Designing a minibinder against Streptomyces Cse2

This site on the CRISPR-associated protein Cse2 from Streptomyces poses a mixed chemical problem. Long, positively charged arginine and lysine side chains lie beside alanines, a leucine, a histidine and a tyrosine, so a binder has to deal with charge and nonpolar surface on the same, largely helical patch.

Target sequence: MTAPDDTRITGEPAETPPQRAESLRSHDLFVTRVIAVCRNAGEQQALRRALGKPVNEVPARTHAVLLKSRQTEDDGPDLPLVPYEAGDKRPFYAVAALIAARPRAQRVDTGTPRDDEEDHSAPAADKGPGANRFRPTGTNLGESLALAVTRRDDAIKEKGAENRLHLMVRQDIEGLHRMLPSVVRLVSGAGVHVDYARLLRDLRAWPTYRDDVVTRWLESYYRTLGAEREKAKAVTDR

Starting minibinder, 82 residues: SEDEDNVDEEEEDRIQKEALEKAKRLKKEGKSKKEIIKVSKKYLKQNGLIKAAYFIVLGIMILLYGNEGYFTEEEFYADDDD

Co-folded model of the target and the binder:
Amino acid sequence: MTAPDDTRITGEPAETPPQRAESLRSHDLFVTRVIAVCRNAGEQQALRRALGKPVNEVPARTHAVLLKSRQTEDDGPDLPLVPYEAGDKRPFYAVAALIAARPRAQRVDTGTPRDDEEDHSAPAADKGPGANRFRPTGTNLGESLALAVTRRDDAIKEKGAENRLHLMVRQDIEGLHRMLPSVVRLVSGAGVHVDYARLLRDLRAWPTYRDDVVTRWLESYYRTLGAEREKAKAVTDR
Amino acid sequence: SEDEDNVDEEEEDRIQKEALEKAKRLKKEGKSKKEIIKVSKKYLKQNGLIKAAYFIVLGIMILLYGNEGYFTEEEFYADDDD
Repeated sequence: MTAPDDTRITGEPAETPPQRAESLRSHDLFVTRVIAVCRNAGEQQALRRALGKPVNEVPARTHAVLLKSRQTEDDGPDLPLVPYEAGDKRPFYAVAALIAARPRAQRVDTGTPRDDEEDHSAPAADKGPGANRFRPTGTNLGESLALAVTRRDDAIKEKGAENRLHLMVRQDIEGLHRMLPSVVRLVSGAGVHVDYARLLRDLRAWPTYRDDVVTRWLESYYRTLGAEREKAKAVTDR
Repeated sequence: SEDEDNVDEEEEDRIQKEALEKAKRLKKEGKSKKEIIKVSKKYLKQNGLIKAAYFIVLGIMILLYGNEGYFTEEEFYADDDD
């Protein structure tokens, strides 16, 4: 048996169902706006200073960047990046800091200095390996970690990635936020794009629905790892 | 960046926390937003925080007043009466 049978759902979604879940729309907007803000070096530096910190320990200038009113549309009201009414702002602060902590080449401008980093194939750049255009809920961190394990030979060793995932899912909220920067760096360093909008949603759910989030991360890790291994076997079969 | 004030992060953090507490007191005393901004700007400058001053004072005012505390960088630097 060479390939997983009918993993293709086949009735391709010819038109455009929402490619992202509607519940992620506002989270995607937040991520897009944070990336745009990071083009300003002073604001990017202010965001980095939230890394690993609870909201009440964040410097005033970080609050300024996230809470100042900013134009959204020509005719719309100016809105802050983080809603004033958000009950728990820490996930927004944390995700903004994680994005801002990435090297400029990994999320913003200065052109595309990395387009020679991989065989630059025609329009396949948008269809990175393991990316699932049919996953409207996005890619959670467990899935991303599994992709990082399979993407490069020595970027992340499977045992180390598994150990990190199991350690992270046992953390309380403070331990989780302490571990996130290194895990995100590890995944991104392997060339895997982190779905920051999905991460934001999971972090917002963590205080109330931790067991659901944890279970989903673990399931996604093992399922993705298995699926990627089946792909590798199919490639080597003749 | 290397274009920062001559104050390390830990010292900046201490100074901005003091500025925030001073601003809270001025608000309790009924001082105007303009006066709180002016006092905060002066305090930060006296402590060597010149390039960071706009963002720090903006953050303080937003923490105290929410959206009504917002002011632009142009407004912050347009006042040459200081």

In the binder's first helix, Glu9 began with a salt bridge to target Arg49, Glu12 paired with target Arg49 and Arg61, and Gln16 hydrogen-bonded to the backbone of target Ala60. The binder's third helix and the following loop lay mainly against the target stretch from Arg61 to Ser69, and also reached target Tyr84.

Every effect on binding described here, like every structure, was computed rather than measured. Each trial made one mutation in the baseline, meaning the best design up to that point.

Trial 1, G59F, was predicted to bind worse. Gly59, in the binder's third helix, only grazed target Ala60 and Ala64, and with phenylalanine there the complex could not be modelled reliably. The chains probably approached too closely to leave room for a ring.

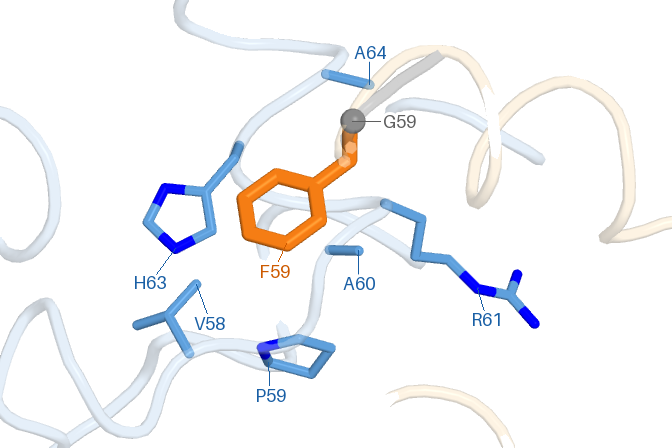
G59F laid onto the baseline pose near target Ala60 and Ala64, with the old residue in gray, the new side chain in orange and target residues in blue. In every panel, a dashed line is a polar contact in that particular model; the text follows the consensus of the predictions, so the two can differ.

In trial 2, F55I gave a better predicted binder and became the baseline. On the third helix, Phe55 had rested against target Glu43, Arg61, Ala64 and Val65. Isoleucine kept only Arg61 and Ala64, while binder Glu9 gained a salt bridge to target Arg48. The smaller hydrophobic side chain may have let the binder settle more comfortably despite its shorter reach.

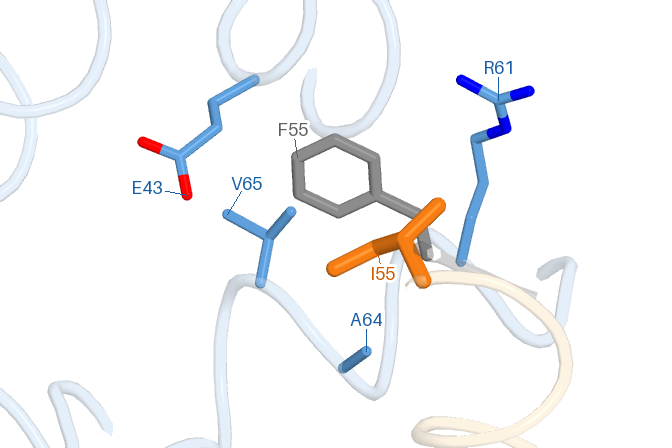
F55I with target Glu43, Arg61, Ala64 and Val65.

E12G, in trial 3, was predicted to be damaging. It removed the carboxylate that paired with target Arg49 and Arg61, and the binder's placement became uncertain. Lost charge pairing is the likely cause, though glycine also tends to loosen helices.

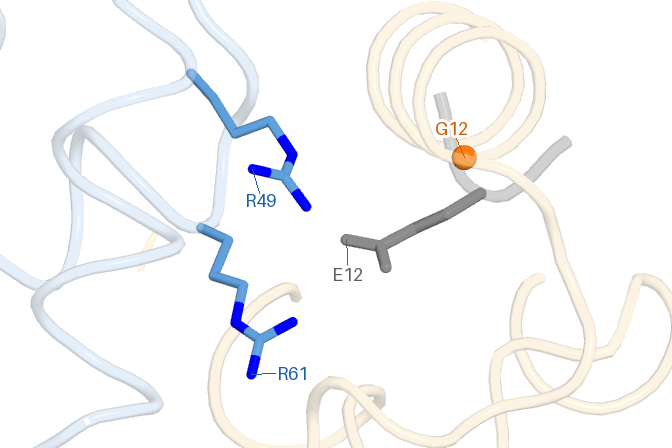
E12G with target Arg49 and Arg61.

Trial 4 tested L63H, which was predicted to bind far worse. The binder's Leu63, on the third helix, had leaned on the target's His63, and the variant found no dependable binding arrangement. A polar ring was presumably a poor substitute for that hydrocarbon contact.

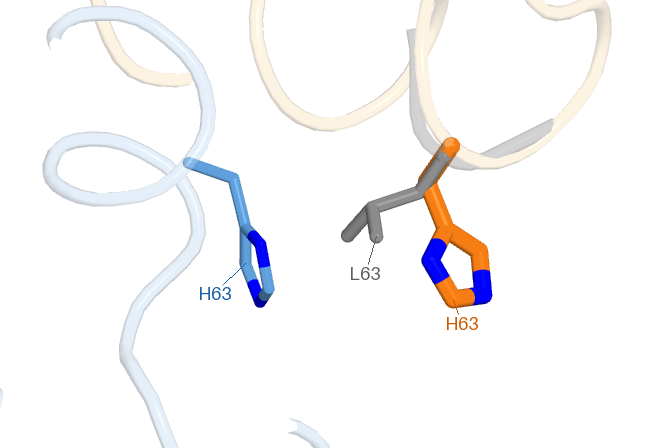
L63H overlaid on the baseline pose beside target His63.

The I60H mutation of trial 5 made a much poorer predicted binder. Ile60, also on the third helix, had only brushed target Ala60, so the contacts do little to explain why the variant could not be placed with confidence. The isoleucine may have supported the binder's own fold.

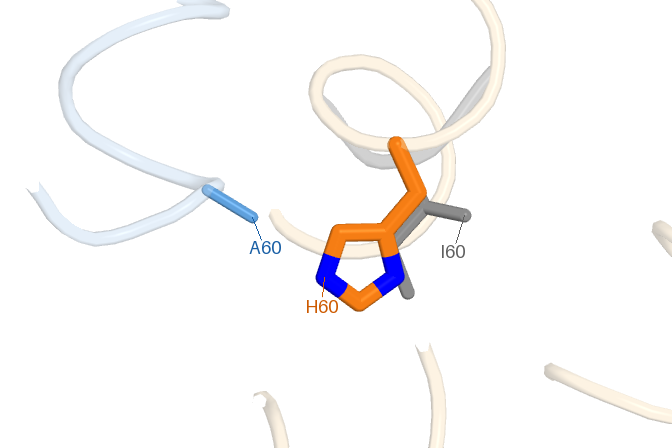
I60H overlaid on the baseline pose beside target Ala60.

In trial 6, A52W was predicted to be severely damaging. Ala52 on the third helix had made marginal contact with target Arg61, and no convincing complex emerged with tryptophan. A light contact need not imply spare room, and the indole was probably too large.

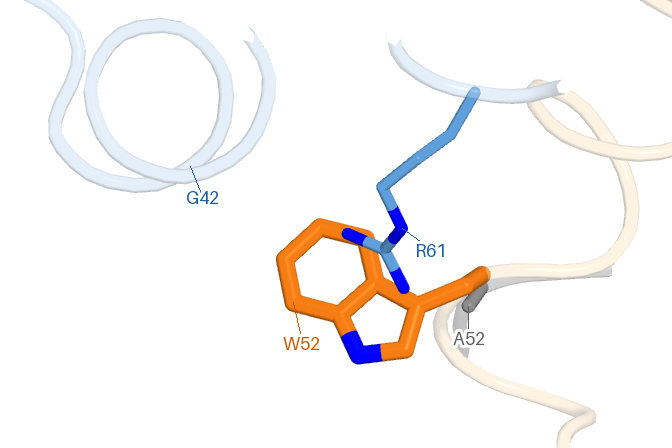
A52W superimposed on the baseline pose, with target Gly42 and Arg61.

Trial 7, I62F, was predicted to bind worse. Ile62 on the third helix had sat against target Leu67. Phenylalanine kept that contact and added target Ala64 and Lys68, but binder Glu9 lost its salt bridge to target Arg48. The ring may have shifted the binder enough to outweigh the extra local contact.

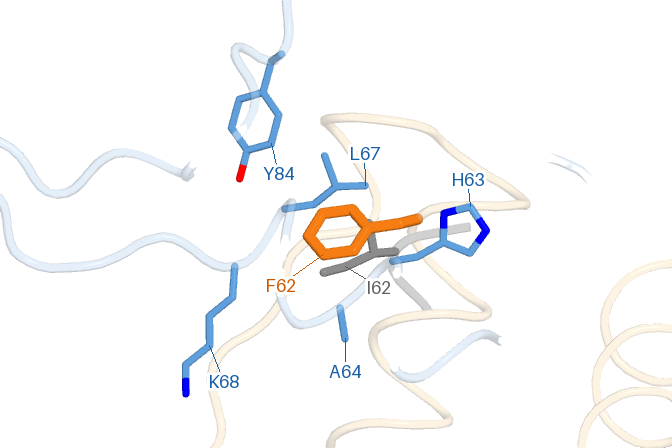
I62F with target Ala64, Leu67 and Lys68.

With E9D in trial 8, the design was predicted to bind far worse. The baseline's Glu9 formed a salt bridge with target Arg48 and lay along target Arg49, whereas aspartate left the binding mode unresolved. Aspartate keeps the charge but is one methylene shorter and less suited to helices, so reach or helix stability may have mattered.

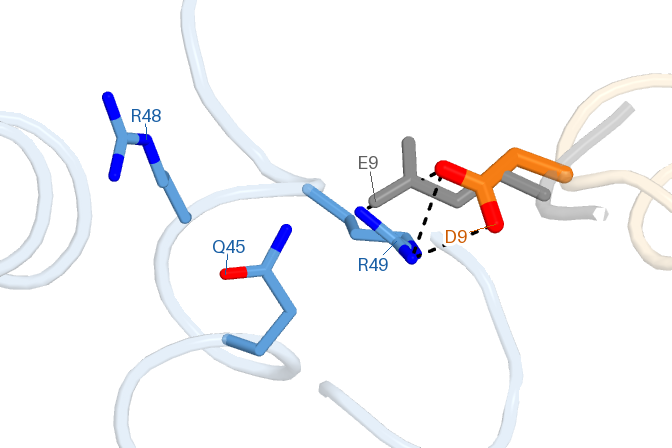
E9D with target Gln45, Arg48 and Arg49.

Trial 9 introduced G59E, a much poorer predicted binder. Where glycine had skimmed target Ala60 and Ala64, glutamate gave no trustworthy model of the complex. As with phenylalanine, crowding seems likely, perhaps compounded here by burying a charge against alanines.

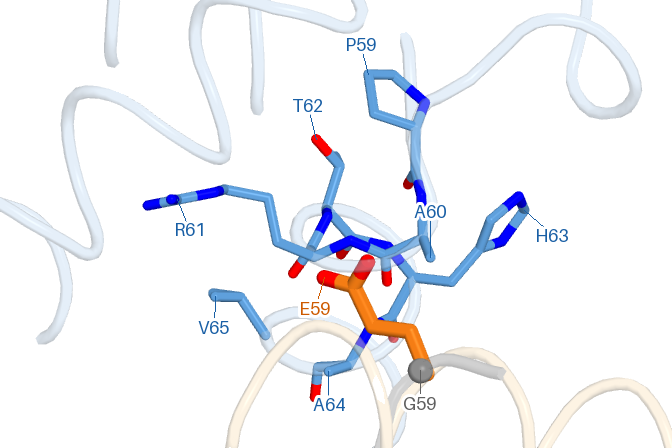
G59E laid onto the baseline pose, with target Ala60, Arg61 and Ala64.

E9P, in trial 10, was predicted to be highly damaging. The glutamate that met target Arg48 and Arg49 was gone, and the binder had no well-defined position. Proline cannot form a salt bridge, and it may also have distorted the first helix.

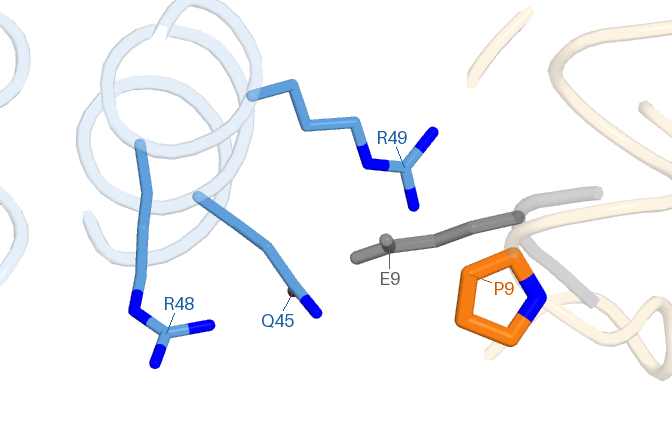
E9P with target Gln45, Arg48 and Arg49.

In trial 11, E12I was predicted to bind much worse. Isoleucine could not replace the salt bridges to target Arg49 and Arg61, and the modelled complex was unreliable. Together with the glycine result, this suggests that the position depended on charge, which hydrophobic bulk could not make up for.

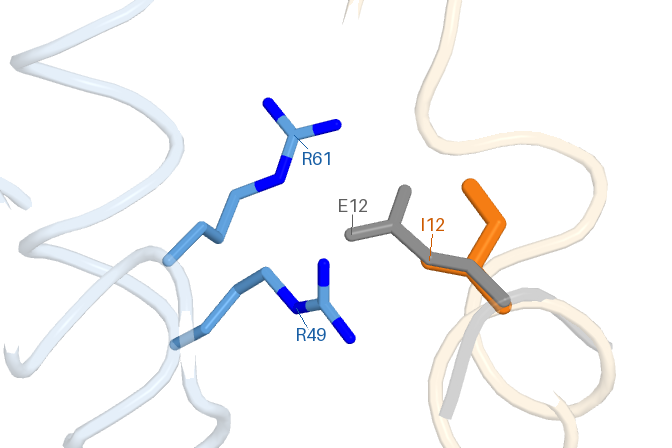
E12I overlaid on the baseline pose, with target Arg49 and Arg61.

Trial 12, I62Q, produced a far poorer predicted binder. Isoleucine's contact with target Leu67 gave way to an uncertain arrangement of the chains. An amide is costly to take out of water, and a leucine side chain offers no hydrogen bond in return, which plausibly explains the result.

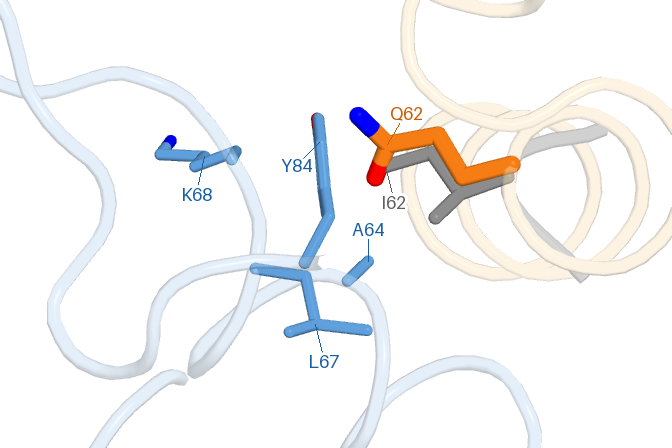
I62Q superimposed on the baseline pose, with target Ala64, Leu67, Lys68 and Tyr84.

For E9R in trial 13, the prediction was much worse binding. The mutation put a positive charge where glutamate had engaged target Arg48 and Arg49, and no clear binding mode remained. Repulsion probably added to the loss of the salt bridge.

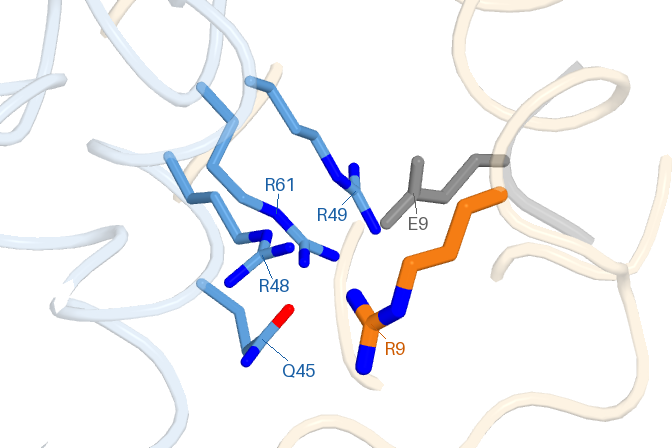
E9R with target Gln45, Arg48, Arg49 and Arg61.

Trial 14, L63P, was predicted to be advantageous and was carried forward. Like leucine, proline rested against target His63. Elsewhere, binder Glu12 gained packing against target Arg61, while binder Glu9 lost its salt bridge to target Arg48. Proline often disrupts helices, but near the end of the third helix its compact, nonpolar ring may have allowed a closer fit than leucine or histidine did.

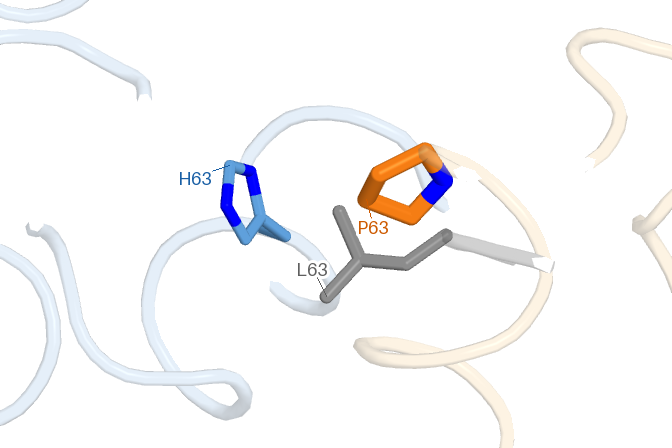
L63P beside target His63.

In trial 15, Q16F was predicted to bind far worse. Gln16 had hydrogen-bonded to the backbone of target Ala60, and the variant could not be positioned reliably. A phenyl ring cannot make that bond, and may also have been too bulky.

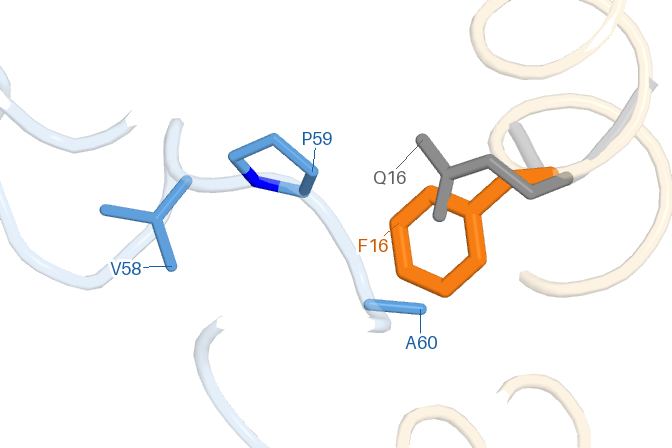
Q16F laid onto the baseline pose, with target Val58, Pro59 and Ala60.

I55T made trial 16 a much poorer predicted binder. Ile55 had nestled against target Arg61 and Ala64, while threonine yielded no credible complex. Threonine branches like isoleucine but is smaller and polar, so the earlier gain from shrinking phenylalanine probably depended on keeping enough hydrophobic surface.

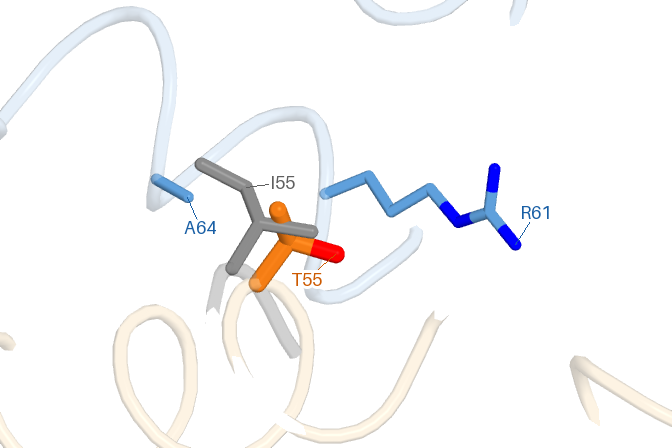
I55T with target Arg61 and Ala64.

Trial 17, N67P, was predicted to bind better and became the baseline. In the loop after the third helix, Asn67 had touched target Tyr84, and proline did the same. The unchanged contact does not explain the gain, although proline may have stiffened the loop or suited the aromatic ring better.

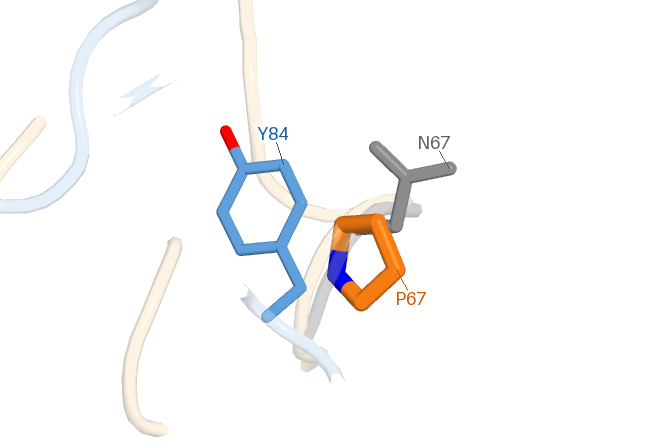
N67P beside target Tyr84.

In trial 18, I62Y was predicted to be strongly damaging. Ile62 had still been lying against target Leu67, and tyrosine left the binder's placement in doubt. It combines the bulk of phenylalanine with a polar group, so it may have shared the drawbacks of both earlier substitutions here.

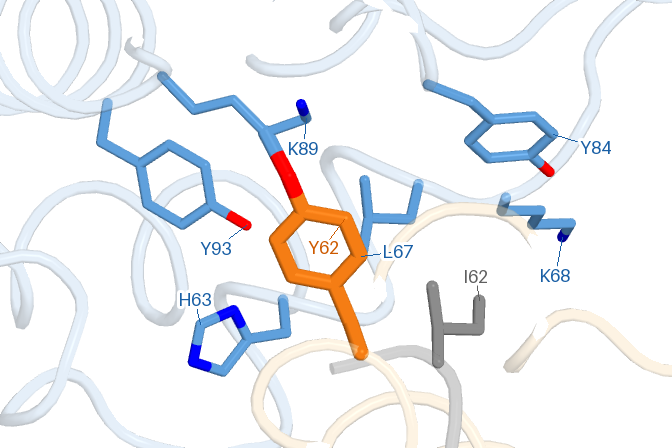
I62Y with target His63, Leu67, Lys68 and Tyr84.

The best design overall came from trial 17 and carried F55I, L63P and N67P. It was predicted to bind far better than the start, with a confidently modelled interface in which binder Glu9, Glu12 and Asp13 all formed salt bridges to target Arg49.

Final sequence: SEDEDNVDEEEEDRIQKEALEKAKRLKKEGKSKKEIIKVSKKYLKQNGLIKAAYIIVLGIMIPLYGPEGYFTEEEFYADDDD

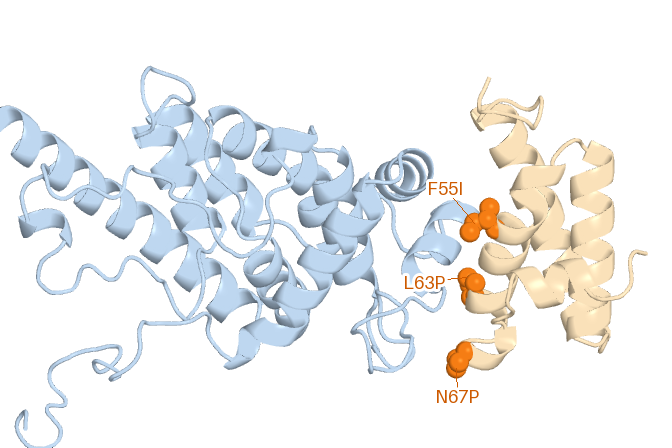
The whole final complex, with the target in pale blue, the binder in pale orange and the side chains from F55I, L63P and N67P as orange spheres.

For this target, the predictions favor an acidic first helix facing target Arg49 and Arg61. Glutamate was preferred at binder positions 9 and 12, with even aspartate a poor substitute at 9, and Gln16 supplied a hydrogen bond to the target backbone. On the third helix they favor compact nonpolar side chains: Ile55 against target Arg61 and Ala64, Ile62 against target Leu67, and Pro63 against target His63, followed in the loop by Pro67 against target Tyr84. Binder Leu58 and Tyr70 also contacted target Lys68, but were never varied.

The predictions argue against removing or reversing the negative charges, putting polar side chains at binder positions 55, 60, 62 or 63, and using aromatic rings at 16, 55 or 62. They also favor keeping binder Ala52 and Gly59 small, even though these residues made little contact with the target.